The target was a bacterial Tc1-like transposase DDE domain-containing protein.

Target sequence: MGLDNVDVWFQDEARFGQQNTTTRLWAKRGSRPRAVKQQQFEYAYLFGSACPARGIGEALVVPWVNKDIMVEHLKQISAVTEKGRHAVVIMDGAGWHTDDIAEQFSNVSIIKLPPYSPELNPIEQVWSWLRQHYLANQSFTDYQDIVSKVCTAWNRFLERADRVTQKCTRDWIDLIS

Starting minibinder sequence: NENEELYYEALRRLEESYRESKSERARRIAAFLIRLLKKVGPREAEIEVKPEAREEFLDLFGPDQ

The two are predicted to dock like this:
């Protein structure tokens, strides 16, 4: 097997959501009680990967991050990697990523980037695109709404293979053409 | 420093593939991975592989037979 049969994937996690606030006010003499202002945080996490040479991506939207979820995400990549091919996944080396999770897959390998290396992983451009084009100025009503809107945004991003390719290209990254 | 040894071995195999491969796709992937590993450096790169699978993993980066 050699590099001609390798698919390079870029992977990262992003958090989407909002702080929910309820204001509580009390008044006498003909006033009605108003809602109590409390800070609540509602978030969903997107595990997302893109393969620029193929113009495809895979994602999970989940309520928290852990190693088991990363294993499920790698299953997505493994499943779309055709027989005789191998996926090399470039990902951030966050602390909870330190176990040998790729060992479970015969067709997936991982290269972890050091912390604070967003310039080495072009998937940040994907996050920016999602936020700017589909999630900008959004208010989320609850967790299900966050999931629904993030899934829609991700699927809209994937509708165009050339967009996937373009957002994973930088001056020093030339995996296409 | 087992990670450093893997880094240098991977880089050596990638450079060999870049020089010897007749496939433009393979040369592009080799060039990218060489640039990536050099941008990261031997102390910061983490390549996750079992010890018993090390040679099989490195074979991904070597010249196609």
């Amino acid at each position: 097997m050699g590099l001609d049969n390798v698919d390079v994937w870029f992977q990262d996690e992003a958090r989407f959501g909002q702080q929910n606030t309820t204001t509580r006010l009390w008044a006498k003499r003909g006033s009605r009680p108003r809602a109590v202002k409390q800070q609540q945080f509602e978030y969903a996490y997107l595990f997302g990967s893109a393969c620029p040479a193929r113009g495809i991506g895979e994602a999970l939207v989940v309520p928290w991050v852990n190693k088991d979820i990363m294993v499920e995400h790698l299953k997505q990549i493994s499943a779309v990697t055709e027989k005789g091919r191998h996926a090399v996944v470039i990902m951030d080396g966050a602390g909870w990523h330190t176990d040998d999770i790729a060992e479970q897959f015969s067709n997936v390998s991982i290269i972890k980037l050091p912390p604070y290396s967003p310039e080495l992983n072009p998937i940040e451009q994907v996050w920016s695109w999602l936020r700017q084009h589909y999630l900008a100025n959004q208010s989320f009503t609850d967790y299900q709404d966050i999931v629904s809107k993030v899934c829609t945004a991700w699927n809209r991003f994937l509708e165009r293979a050339d967009r996937v390719t373009q957002k994973c290209t930088r001056d020093w990254i030339d995996l296409i053409s | 420093n087992e990670n450093e040894e893997l880094y240098y071995e991977a880089l050596r195999r990638l450079e060999e593939s870049y020089r010897e491969s007749k496939s433009e796709r393979a040369r592009r992937i080799a060039a990218f991975l060489i640039r990536l590993l050099k941008k990261v450096g031997p102390r910061e790169a983490e390549i996750e592989v079992k010890p018993e699978a090390r040679e099989e993993f490195l074979d991904l980066f070597g010249p196609d037979q």

All structures and outcomes described here were predicted by computation, and none was measured in an experiment.

The first round introduced Lys39Gln into the binder's second helix, and predicted affinity was far lower. Lys39 had rested against target Leu120 and Trp172, whereas the variant could not be placed on the target with confidence. Lysine's long hydrocarbon stem may have suited these nonpolar neighbours better than the shorter glutamine. The starting design remained the running best.

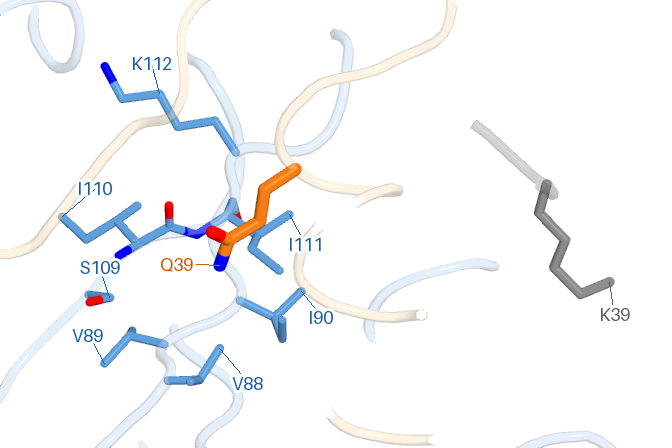
Lys39Gln is shown with target residues including Ile90, Ile111 and Lys112, with the old side chain in gray, the new one in orange and the target's residues in blue. Throughout, dashed lines are the polar contacts of just the one model drawn; the discussion ignores those that don't recur across predictions.

With Ala30Leu, in the same helix, the modelled interface deteriorated severely. Alanine had only grazed target Leu3, and leucine left no reliable binding arrangement, perhaps because the position had little room for a larger side chain.

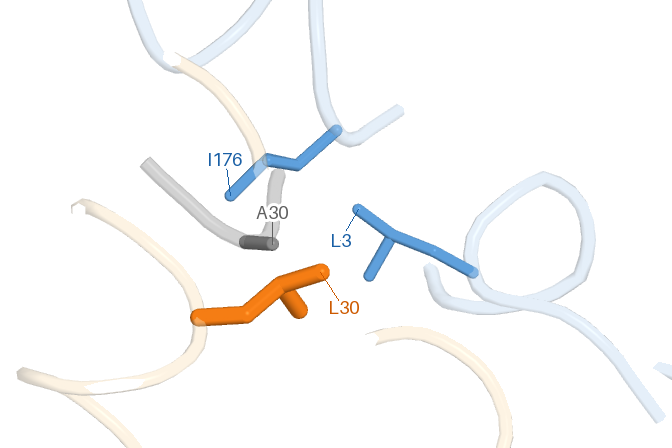
Ala30Leu is shown with target Leu3 and Ile176.

Ser17Leu, in the binder's first helix, gave much lower predicted affinity. The serine had made marginal contact with target Leu3, and the variant had no convincing placement. So faint a contact did not explain the size of the loss.

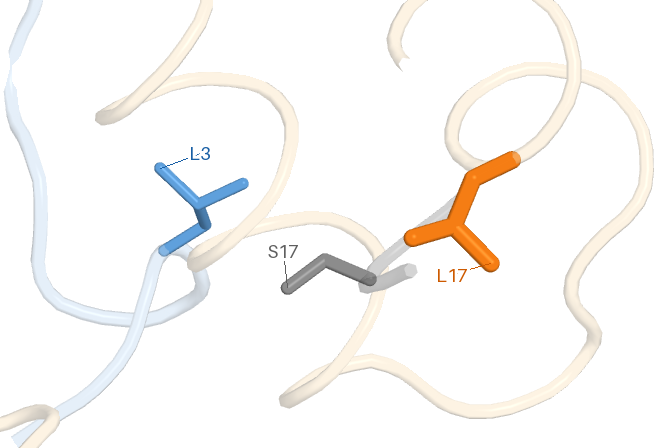
Ser17Leu appears beside target Leu3.

The fourth round tested Ala30Ile, and predicted affinity fell steeply. The light touch on target Leu3 gave way to an uncertain binding mode. Two bulky replacements had now behaved alike, suggesting that binder position 30 needed to stay small.

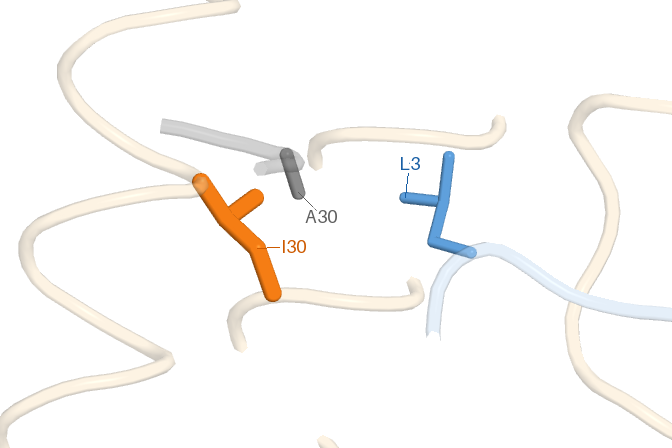
Ala30Ile is drawn with target Leu3.

Glu46Pro, in the binder's strand, made the modelled interface much worse. Glu46 had lain against target Lys112 and shared a backbone hydrogen bond with it; with proline, no dependable complex emerged. Proline lacks an amide hydrogen and restricts the backbone, so it probably disrupted the pairing of binder and target strands.

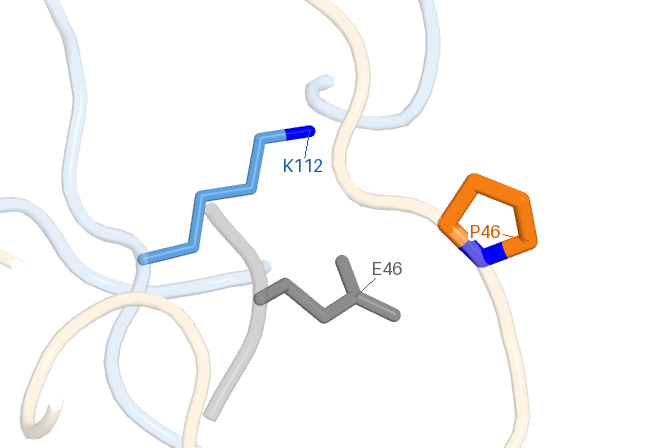
Glu46Pro is shown with target Lys112.

After Ser17Ala, predicted affinity was far lower. Serine had brushed target Leu3, but the alanine variant could not be positioned reliably. Since both a small and a large nonpolar replacement had fared badly, the serine hydroxyl may have mattered, possibly to the binder's own fold.

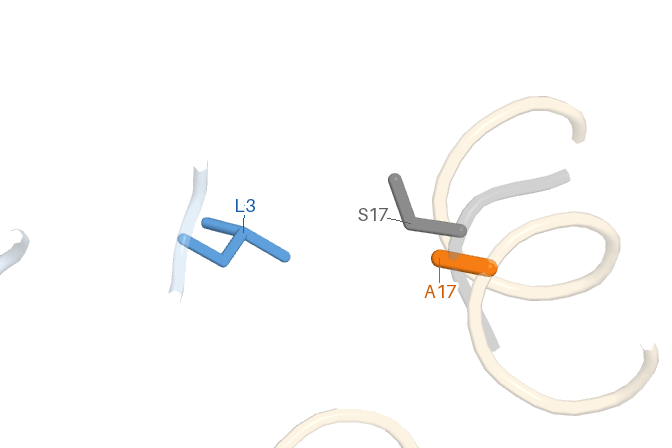
Ser17Ala appears with target Leu3.

Leu60Val, in the binder's third helix, lowered predicted affinity. Both residues packed against target Met1 and His86 and formed a backbone hydrogen bond with target Leu3. The unchanged contacts offered no explanation, although valine, which branches next to the backbone, is generally less suited to a helix.

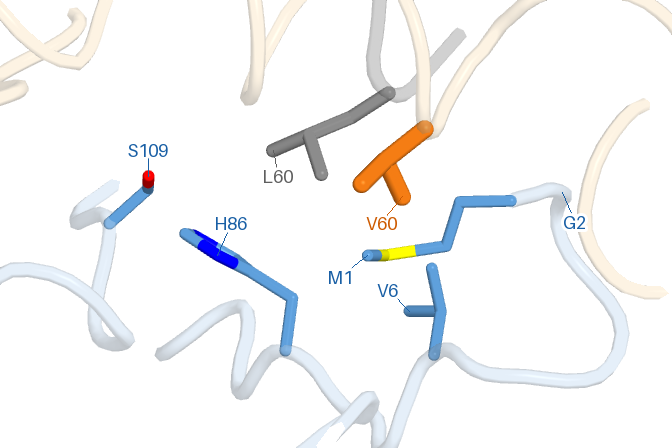
Leu60Val is shown among target Met1, Gly2, Val6, His86 and Ser109.

The eighth round placed Phe32Trp in the second helix, and the modelled interface deteriorated sharply. Phe32 had occupied a hydrophobic patch formed by target Val8, Phe10, Trp172, Ile173 and Leu175. Tryptophan yielded no trustworthy complex, suggesting that its larger double ring did not fit there. The running best was still the starting design.

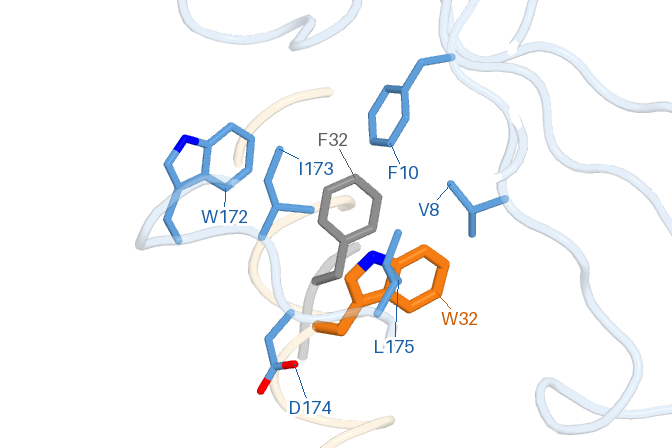
Phe32Trp is drawn with target residues including Val8, Phe10, Trp172, Ile173 and Leu175.

Ala45Ile, in the loop just before the binder's strand, raised predicted affinity. Alanine had scarcely reached target Lys112, whereas isoleucine packed against target Ile111. The larger side chain probably supplied hydrophobic contact that a methyl group could not. This variant became the running best.

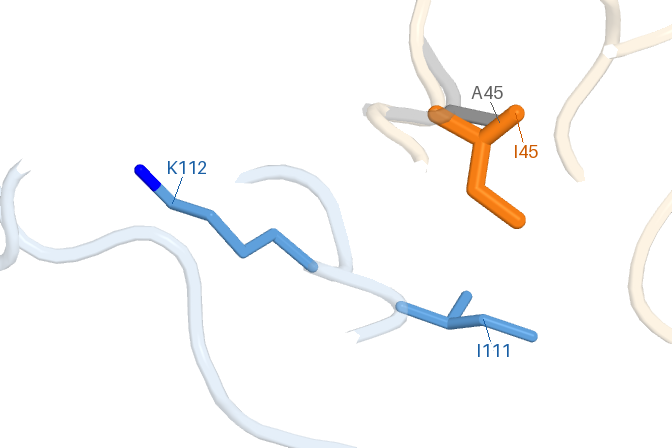
Ala45Ile is shown with target Ile111 and Lys112.

Ala26Val was then added to the second helix of that design, and predicted affinity was much lower. Alanine had sat against target Leu3, while valine touched both Leu3 and Asp4. Binder Ser23 lost its hydrogen bond to target Asp4, although binder Arg25 gained a salt bridge to that residue and binder Glu48 gained a hydrogen bond to the backbone of target Asp99. The extra bulk may have disturbed a close fit at a cost the new contacts could not repay.

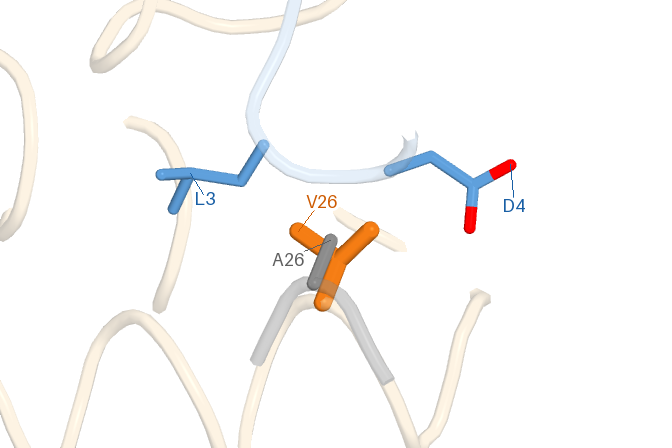
Ala26Val appears beside target Leu3 and Asp4.

With Phe61Glu, in the third helix, the modelled interface deteriorated greatly. The phenyl ring had leaned on target Leu3, and the variant had no well-defined position on the target. A charged carboxylate was presumably a poor partner for that leucine.

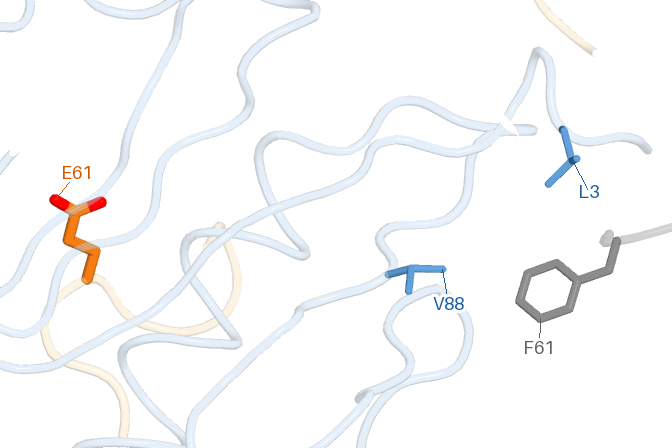
Phe61Glu is shown with target Leu3 and Val88.

The twelfth round tried Leu33Ile in the second helix, and predicted affinity dropped sharply. Either side chain only skimmed target Ile111, but the salt bridge between binder Arg25 and target Asp7 disappeared. The change in side-chain shape may have altered how the helix sat, with effects beyond the mutated site.

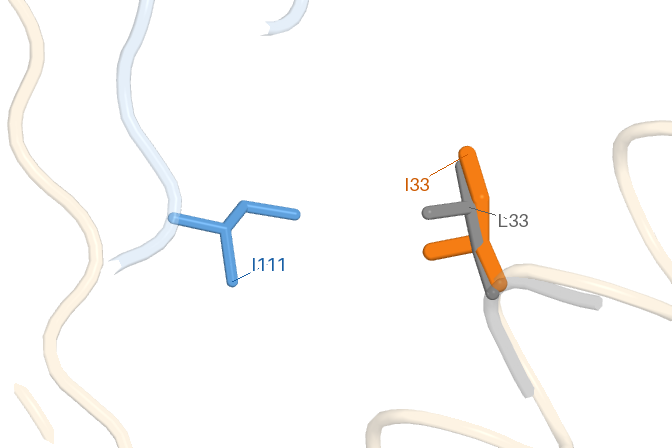
Leu33Ile is drawn with target Ile111.

Glu46Ile left predicted affinity essentially unchanged. In the running best, Glu46 engaged target Lys112 through packing, a salt bridge and a backbone hydrogen bond. Isoleucine kept only the backbone bond, which suggested that the glutamate side chain offered little net advantage. The mutation was not retained.

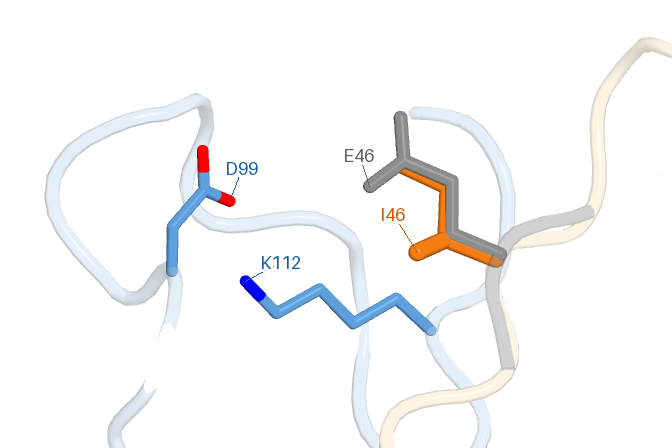
Glu46Ile is shown with target Asp99 and Lys112.

With Glu46Arg, the modelled interface improved. Arginine preserved the backbone hydrogen bond to target Lys112 but exchanged the side-chain contacts there for a salt bridge with target Asp99. Binder Val49 also came to rest against target Ser109. A long, positive side chain apparently made good use of the nearby acidic loop residue, and Ala45Ile+Glu46Arg became the running best.

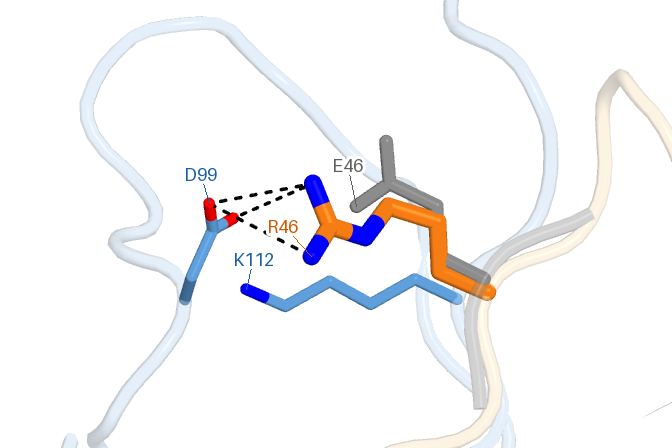
Glu46Arg appears with target Asp99 and Lys112.

Leu33Asp gave far lower predicted affinity. Leucine had made glancing contact with target Ile90 and Ile111, and aspartate left the binding arrangement unresolved. A charge was probably unwelcome in these nonpolar surroundings. Together with Leu33Ile, the result suggested that both the shape and the hydrophobicity of leucine mattered.

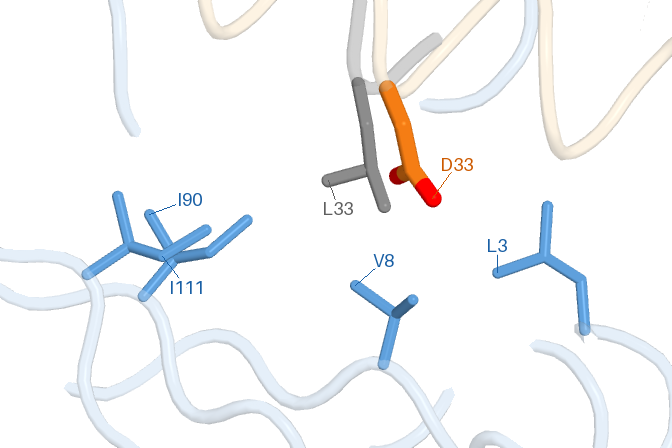
Leu33Asp is shown among target Leu3, Val8, Ile90 and Ile111.

The sixteenth round made Arg46Val, and the modelled interface deteriorated. Valine maintained the backbone hydrogen bond with target Lys112 but could not form the salt bridge to target Asp99. This supported the inference that arginine's advantage came from its charge pairing, and Arg46 stayed.

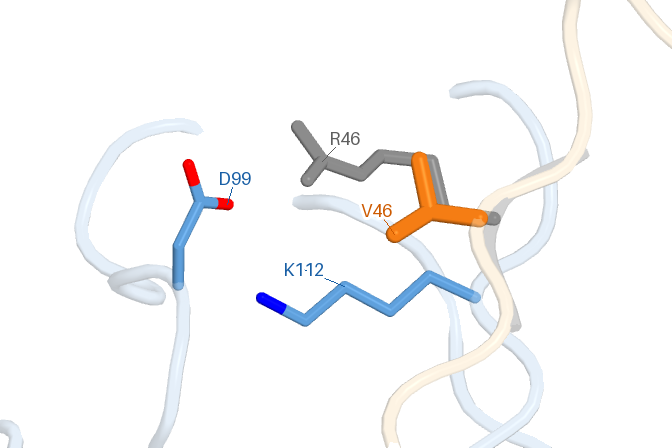
Arg46Val is drawn with target Asp99 and Lys112.

Following Ile29Phe, in the second helix, predicted affinity was much lower. The ring kept isoleucine's contact with target Leu3 and also reached target Val8, while binder Leu36 gained contact with target Leu120. However, binder Ala26, Arg28 and Phe32 lost their packing against target Leu3, Ile176 and Leu175, respectively. The larger residue may have nudged the helix out of its close fit.

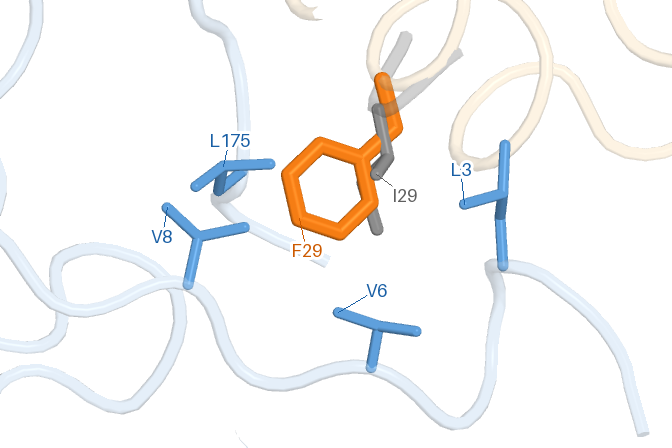
Ile29Phe appears with target Leu3, Val6, Val8 and Leu175.

Glu48Leu, in the binder's strand, gave higher predicted affinity. Glutamate had packed against target Asp99 and Lys112, forming a salt bridge with the lysine but holding its negative charge close to the aspartate. Leucine kept that packing and the backbone hydrogen bond to target Ile110, and added side-chain contact with Ile110. Binder Arg35 also settled against target Trp172. Relief of repulsion and extra nonpolar contact probably outweighed the lost salt bridge, and the mutation was kept.

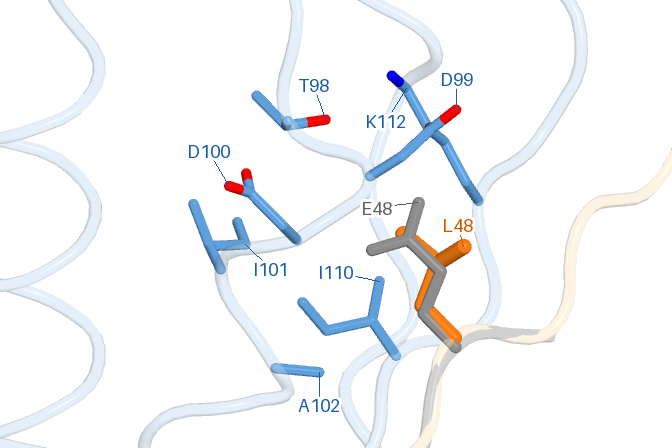
Glu48Leu is shown with target residues including Asp99, Ile110 and Lys112.

The best design overall was Ala45Ile+Glu46Arg+Glu48Leu. Its interface was modelled with confidence, and its predicted affinity was far higher than that of the starting design.

Final sequence: NENEELYYEALRRLEESYRESKSERARRIAAFLIRLLKKVGPREIRILVKPEAREEFLDLFGPDQ

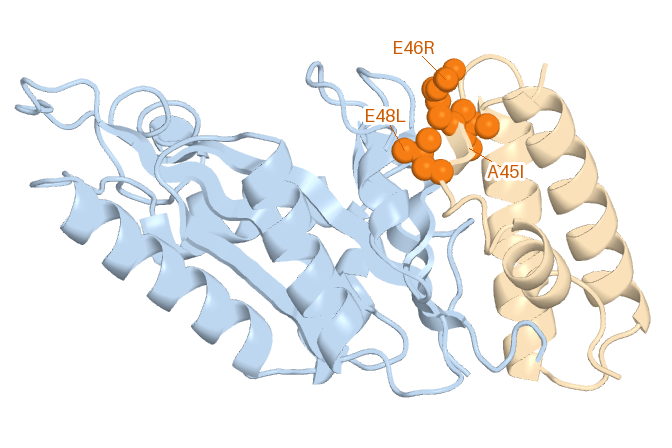
The whole final complex is shown with the target in pale blue, the binder in pale orange and the side chains that differ from the start as orange spheres.

Against this target, the predictions favored closely fitted nonpolar side chains. Binder Leu14, Ala26, Ile29 and Phe61 gathered around target Leu3, with binder Leu60 against target Met1 and His86. Binder Phe32, Leu36 and Lys39 covered the hydrophobic surface that included target Val8, Phe10, Ile90, Leu120 and Trp172. Alongside them, binder Arg25 and Arg28 paired with target Asp7 and Asp174, although neither arginine was itself varied.

The predictions also favored backbone pairing of the binder's strand with target Ile110 and Lys112, and all the gains arose in or beside that strand. The preferred binder residues were a hydrophobic isoleucine at 45 to reach target Ile111, a positive arginine at 46 to meet target Asp99, and an uncharged leucine at 48 against target Ile110.

The binder changes predicted to be harmful were proline at 46, added bulk at 26, 29, 30 or 32, negative charge at 33 or 61, branching next to the backbone in place of Leu33 or Leu60, and the tested replacements of Ser17 and Lys39. Light contact with the target was no guarantee that a position would tolerate mutation.